Client: A phenylalanine on one of the target's helices lies amid the site I want to cover on the recombination protein RecR, from Mycoplasmatota.

The target sequence: MNKYFEELELLLKKIPGFSKKQIQKTIAYIIESNDIEINELIQKINNLKQNIKKCDICNCYTTDANCSICIDKTRSRSLFVVENHLDVQKIENLDFYKGYYFVLEGLYKLKDNENKVLNNIDKLIELGNKYNEIILGLPATLEGHFSMEYLKKLLKKHYPNLSVYQLSMGLPMGSTLEYIDPITLKQSLINKIKM

My starting minibinder, 89 residues long: SFSKHDSPDAIRELEVPLGRFLKKDIQDVMEEYKDDKDVVDQLQRFVNRVDNLIDKLKNKDGTVNDQIDEMQALFDEYEAYVAEVERNQ

Modelled complex:
């Protein structure tokens, strides 16, 4: 095993959900690709890293200070709270939800909470007065349900008239939005449950 | 900060609705498998454990850390059991 292969393998191992086989196939692709293709890939990675940032309002990925959703004043006064950034596009692609988003970037845990998540919760609670309803689309896991109960408690404490919803309980225990098929996800949203 | 300084009692208050959520999910699965006595009997044992934990939470019986660990174990064991039942269908 040469050092160049091993060094890149160690870096690629940091990517969540990347198996050893996927890493080895990726390295083989890089080795076999011509220089023009690899240099373009590196350039696009650099451009992405330099230009993409988080929306100041909702934490969605954007090139500007605020994302295109947050500046769109035609959207409904609804806020859809998700755990991670990929969930936003999944919900948007349903072409059914017409409100705004907030990316929590983690979950509130029973113990040992990260400061990033706590700061994002504070940010979410400050936004609560801007919306008629909040939909908690966190995963159907222990931490996801604990987070939803915690957020409901905080939101209701600060905004007693705010309607807070969760997705319908037809989602399997332990499921995340990432793996749910679009039809099931749309039905869960149509049938959302007031908390 | 809105999210800091949670007391043991505040944490217990959040765990009660969590326990009720778990119980509701178990009862829905019990209805789905109502004709399978062995599955219903095992799910009833999970319901009994959830009810006992809810009572401990309301009565502050034990430490909050023990109650967190018990809640996590209940969720994990229940999920594993349901996955097993579904594989056998």

Consultant: That is the target's Phe146. Every structure here is computed, and every binding outcome is inferred from those models without measurement. Each trial is compared with the baseline, the best design so far.

Client: Binder Phe21, in helix 1, rests against target His145, Met169 and Met173, while Asn48 in helix 2 has no steady contact. How does F21A with N48D look for binding?

Consultant: Unremarkable, with predicted binding about unchanged. Neither new residue holds a contact, so the aromatic ring seems dispensable. The baseline stays.

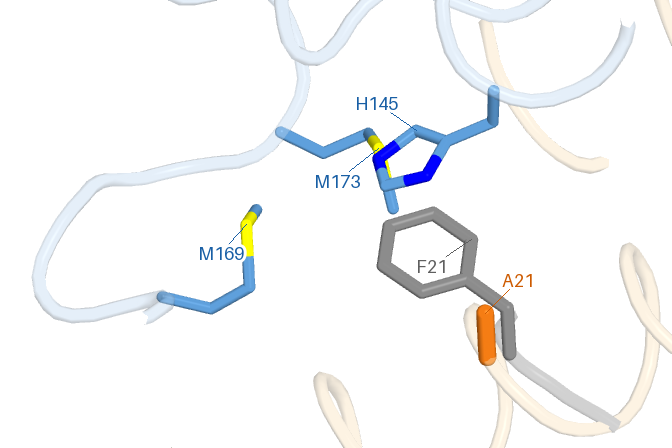
F21A beside target His145, Met169 and Met173, with the old side chain gray, the new one orange and target residues blue. Each close-up shows one of several predicted models, with close polar atoms joined by dashes; the text counts only contacts that most of the models share.

Client: Leu14 in binder helix 1 touches target Phe146, Glu149, Tyr150 and Lys153. Is binding gained or reduced with L14M?

Consultant: Neither, as modelled, so leucine stays. Methionine keeps all those partners except Glu149, though binder Glu13 loses its salt bridge to target Lys153. A similar hydrophobic chain apparently serves.

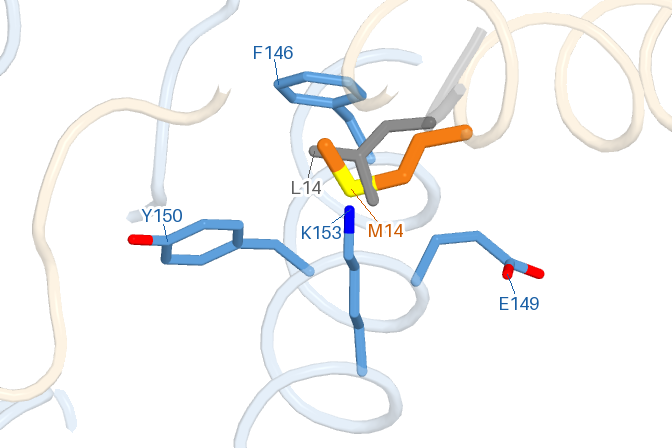
L14M with target Phe146, Glu149, Tyr150 and Lys153.

Client: Phe2, in the binder's opening loop, meets target Asp122, Ile125, Glu126 and His158. Should I prioritize F2Q?

Consultant: No particular reason; expected binding is about the same, and the baseline stands. Glutamine only grazes target Leu118, but binder His5 picks up target Tyr108 and Tyr150, perhaps compensating.

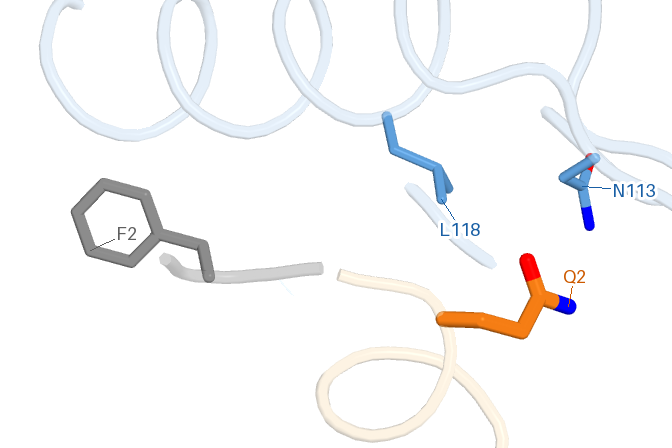
F2Q near target Asn113 and Leu118, with the old binder laid onto the new pose.

Client: Binder loop residue Asp6 hardly reaches target Tyr108 and Tyr150, and Phe21 has its histidine and methionine contacts. What is the expected outcome of D6L with F21K?

Consultant: Probably much improved binding, and this becomes the baseline. Leu6 nestles against target Tyr108, Phe146 and Tyr150, while Lys21 keeps only His145. Binder Lys4 adds backbone hydrogen bonds to both tyrosines. Leucine plausibly suits this aromatic patch better than a carboxylate, though neither substitution is tested alone.

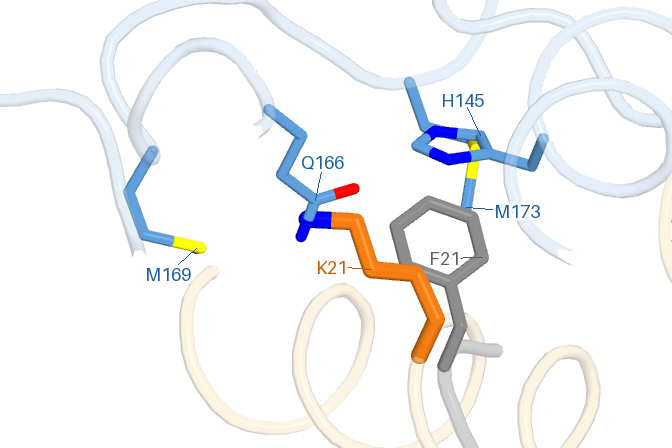
F21K with target His145, Gln166, Met169 and Met173.

Client: In binder helix 1, Ala10 brushes target Lys153 and Pro17 lies against target Glu149. What's the verdict on A10Q with P17R?

Consultant: Unfavourable, with weaker predicted binding, so both are dropped. Gln10 remains peripheral. Arg17 forms a salt bridge with Glu149 but approaches target Lys152, and binder Lys21 loses target His145. Repulsion between like charges may offset the new bridge.

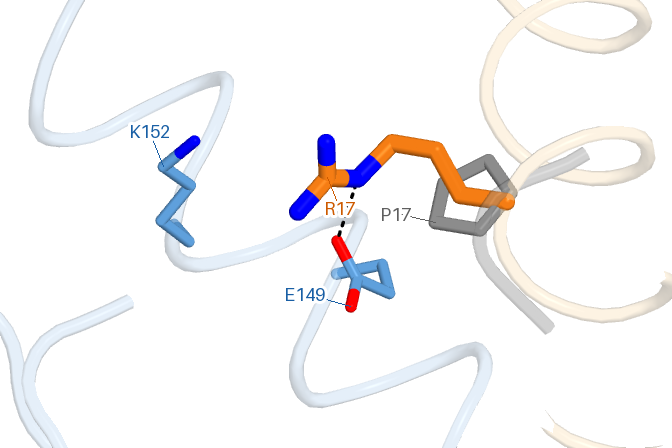
P17R with target Glu149 and Lys152.

Client: Glu15 in binder helix 1 now contacts target Phe146, and Phe75 in helix 3 covers target Leu142 and Met173. Briefly: E15D plus F75E, and binding?

Consultant: The pair is predicted to impair it severely. No reliable pose emerges, so there are no new contacts to read. Putting a charge against hydrophobic residues is a plausible cause, but the shorter Asp15 could contribute.

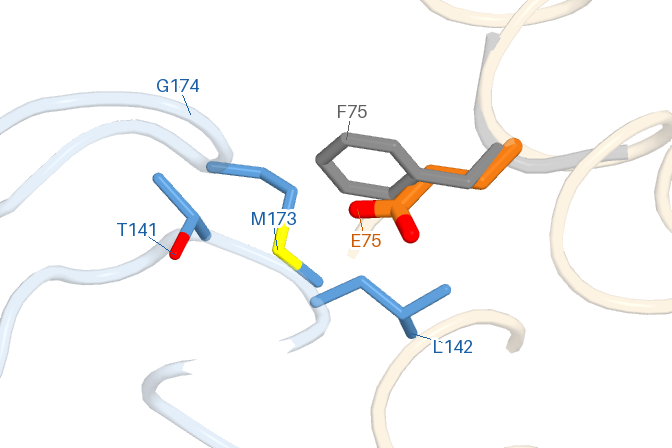
F75E laid onto the earlier design's pose, near target Thr141, Leu142, Met173 and Gly174.

Client: Leu18 in binder helix 1 sits among target Leu142, His145, Phe146 and Glu149. How does L18K look together with E15A, which trims that neighbour of Phe146?

Consultant: Poor; computed binding deteriorates sharply, again without a trustworthy pose. Burying lysine's charge in a largely nonpolar spot could be costly, although Ala15's share is unknown.

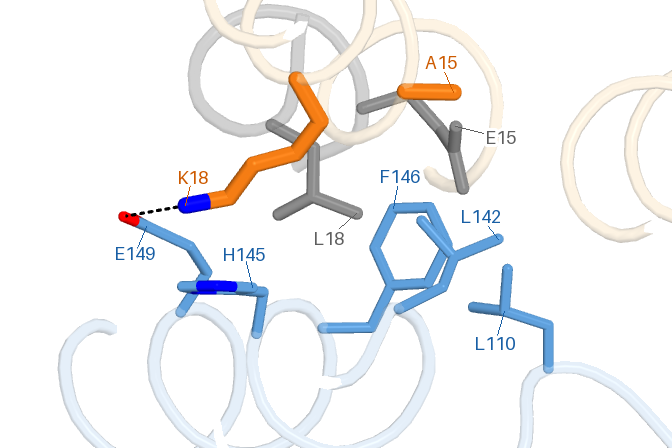
L18K and E15A with target Leu110, Leu142, His145, Phe146 and Glu149.

Client: Binder Leu14 lies along the target's Phe146 helix, and Phe75 over target Leu142 and Met173. Is binding gained or reduced with L14G and F75W?

Consultant: Reduced, in the prediction, so the baseline holds. Trp75 additionally reaches target Thr141 and His145, but Gly14 scarcely meets Phe146. Glycine removes packing and tends to loosen helices, which may outweigh anything the larger ring offers.

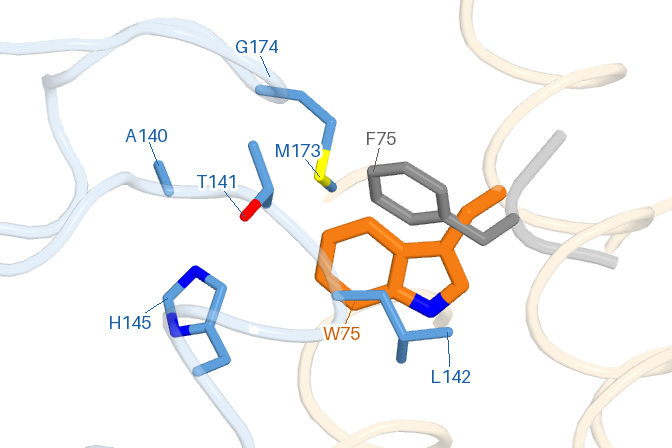
F75W with target Thr141, Leu142, His145 and Met173.

Client: In binder helix 1, Leu22 skims target Met173 and Asp25 rests on it. Should I prioritize L22F with D25E?

Consultant: No, deprioritize it; predicted binding falls steeply. Phe22 reaches target Leu142 and Glu25 keeps Met173, yet binder Lys4 loses its hydrogen bonds to the tyrosines and Leu6 leaves target Phe146. The added bulk may shift the binder and unseat its loop.

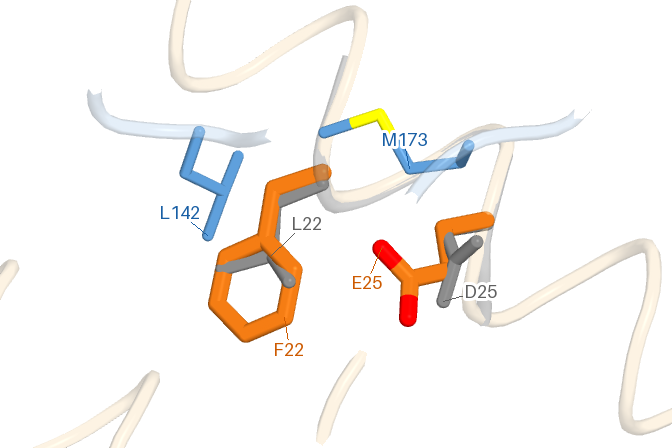
D25E and L22F near target Leu142 and Met173, with the old binder laid onto the new pose.

Client: Back to binder Leu18, against target Leu142, His145, Phe146 and Glu149. What is the expected outcome of L18V?

Consultant: Probably greatly improved binding, and Val18 joins the baseline. It touches just His145 and Phe146, while binder His5 gains target Asn113 and Glu114. A compact hydrophobic residue may let the binder settle better, though the contacts don't explain so large a gain.

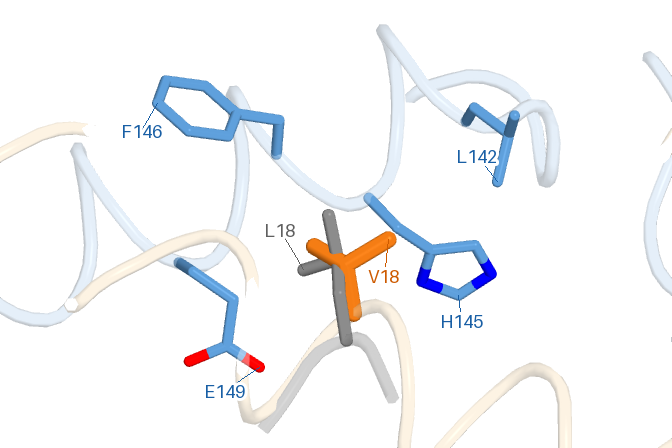
L18V with target Leu142, His145, Phe146 and Glu149.

Client: Binder loop residue Ser3 hydrogen-bonds to target Leu118 and Asp122 and touches Ile121. Binder Glu15 meets Phe146, and Tyr78 in helix 3 has no stable partner. What's the verdict on S3L, E15L and Y78T?

Consultant: Favourable: modelled binding improves, and all three enter the baseline. Leu3 lies against target Leu118, Ile121 and Asp122, Leu15 against Phe146, and Thr78 against Leu171, although binder Phe2 loses contacts. Better matching of nonpolar surfaces is a likely reason, but no single substitution can take the credit.

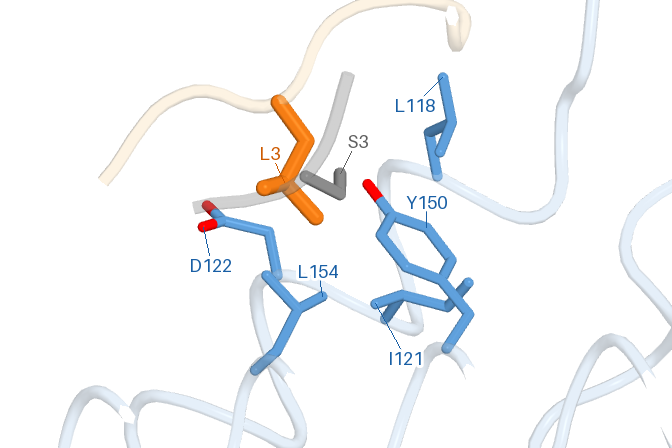
S3L with target Leu118, Ile121, Asp122, Tyr150 and Leu154.

Client: In binder helix 1, Glu13 forms a salt bridge with target Lys153 and Ile26 grazes target Leu171. Glu86 in helix 3 touches target Pro172. Briefly: E13Y, I26V and E86I, and binding?

Consultant: No appreciable effect is predicted, so none is kept. Tyr13 only brushes Lys153, while Val26 and Ile86 retain the old partners. The salt bridge looks expendable, though new contacts from binder His5 could mask its loss.

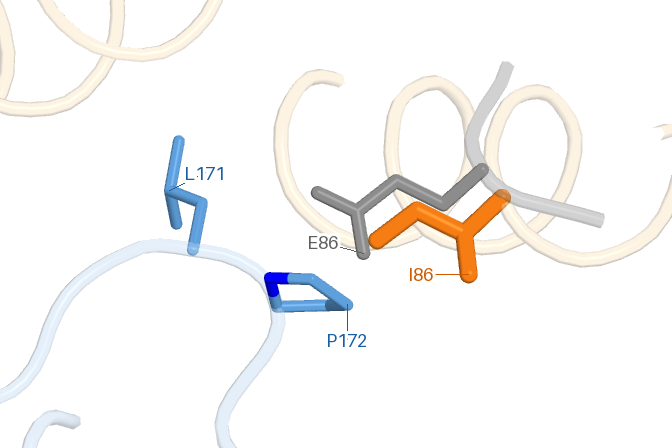
E86I with target Leu171 and Pro172.

Client: Ile11 in binder helix 1 leans on target Phe146, Val18 now on His145, Phe146 and Glu149, and Glu86 on Pro172. How do I11A, V18G and E86A look?

Consultant: Poor; expected binding deteriorates greatly. Ala11 hardly reaches Phe146, Gly18 only skims His145, and Ala86 has no lasting contact. Stripping side chains from around Phe146 probably leaves a hollow, and glycine may also destabilize the helix.

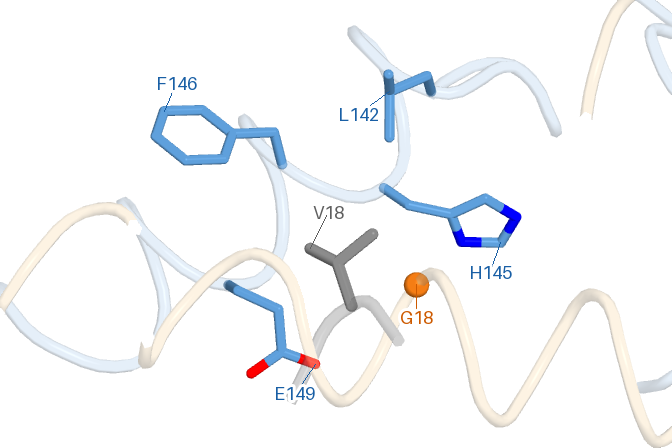
V18G with target Leu142, His145, Phe146 and Glu149.

Client: Binder Asp25 now rests on target Leu171. Is binding gained or reduced with D25N?

Consultant: Neither; it's essentially unchanged in the model, and Asp25 stays. The similarly sized asparagine keeps that contact, suggesting the charge matters little.

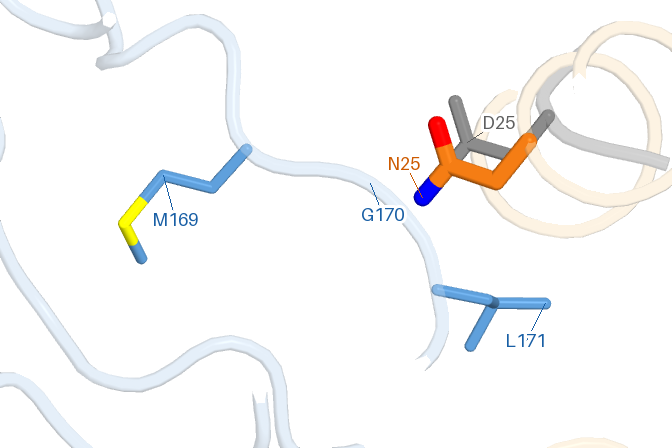
D25N with target Met169, Gly170 and Leu171.

Client: Binder Ile11 contacts target Phe146. In helix 3, Gln72 meets target Leu142, and Val82 meets target Leu171 and Pro172. Should I prioritize I11V, Q72P and V82M?

Consultant: No, deprioritize them; computed binding falls. Val11 nearly loses Phe146, Pro72 keeps Leu142, and Met82 moves to target Met173. Thinner packing or a proline distorting helix 3 could each be responsible.

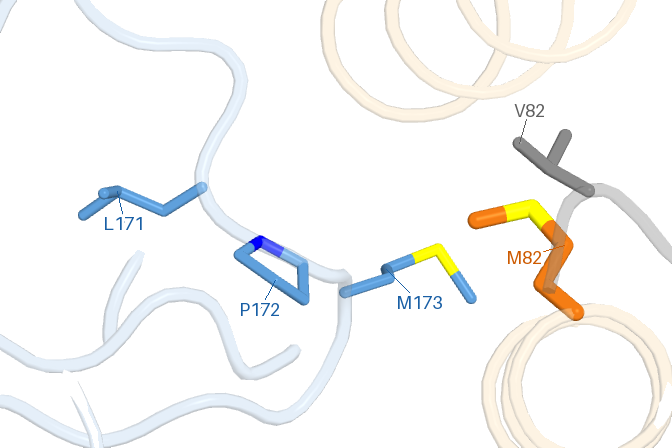
V82M with target Leu171, Pro172 and Met173.

Client: Binder loop residue His5 hydrogen-bonds to target Tyr108, Asp112 and Asn115. In helix 1, Val18 touches target His145, Phe146 and Glu149, and Val29 grazes target Leu171. What is the expected outcome of H5D, V18Q and V29L?

Consultant: Probably diminished binding. Asp5 still bonds to Tyr108 and Asn115, Gln18 meets target Leu142, His145 and Phe146, and Leu29 makes no steady contact. A polar amide in that nonpolar spot may be the cost, though this trial doesn't isolate it.

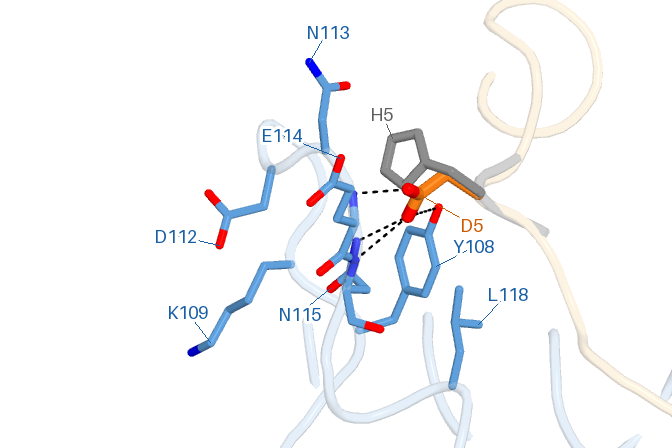
H5D with target Tyr108, Asp112, Asn113, Glu114 and Asn115.

Client: Which design comes out best overall?

Consultant: The one carrying S3L, D6L, E15L, L18V, F21K and Y78T. It has a confidently modelled interface and is predicted to bind far better than the start.

Its sequence: SFLKHLSPDAIRELLVPVGRKLKKDIQDVMEEYKDDKDVVDQLQRFVNRVDNLIDKLKNKDGTVNDQIDEMQALFDETEAYVAEVERNQ

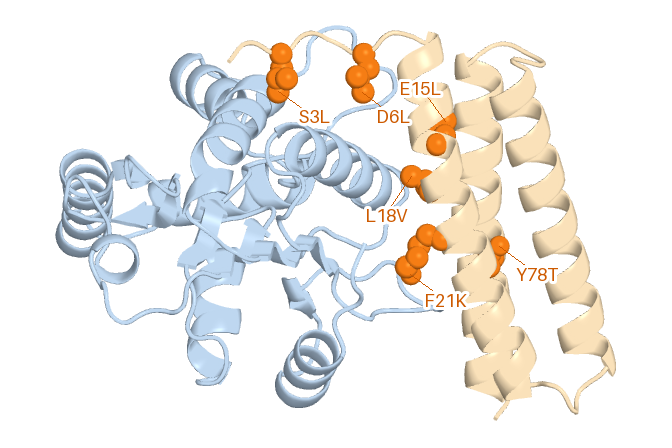
The final complex, with the target pale blue, the binder pale orange and side chains that differ from the start as orange spheres.

Client: So what does this target want from a binder?

Consultant: The predictions favour hydrophobic side chains around target Phe146, supplied by binder Leu6, Ile11, Leu14, Leu15 and Val18. The clearest preference is at position 18, where valine on its own beats leucine, and variants containing lysine, glutamine or glycine all fare worse.

In the binder's loop, Leu3 covers target Leu118 and Ile121, while His5 provides hydrogen bonds. On helix 3, Phe75 covers target Leu142, and Thr78, Glu79 and Val82 line the target loop from Leu171 to Gly174. Binder positions 2, 13 and 21 appear more forgiving.

The predictions disfavour variants with glycine or a new proline in the contacting helices, charge at binder positions 18 or 75, arginine near target Lys152, or extra bulk at binder positions 22 and 25. Those cautions come from combined substitutions, so each remains an inference.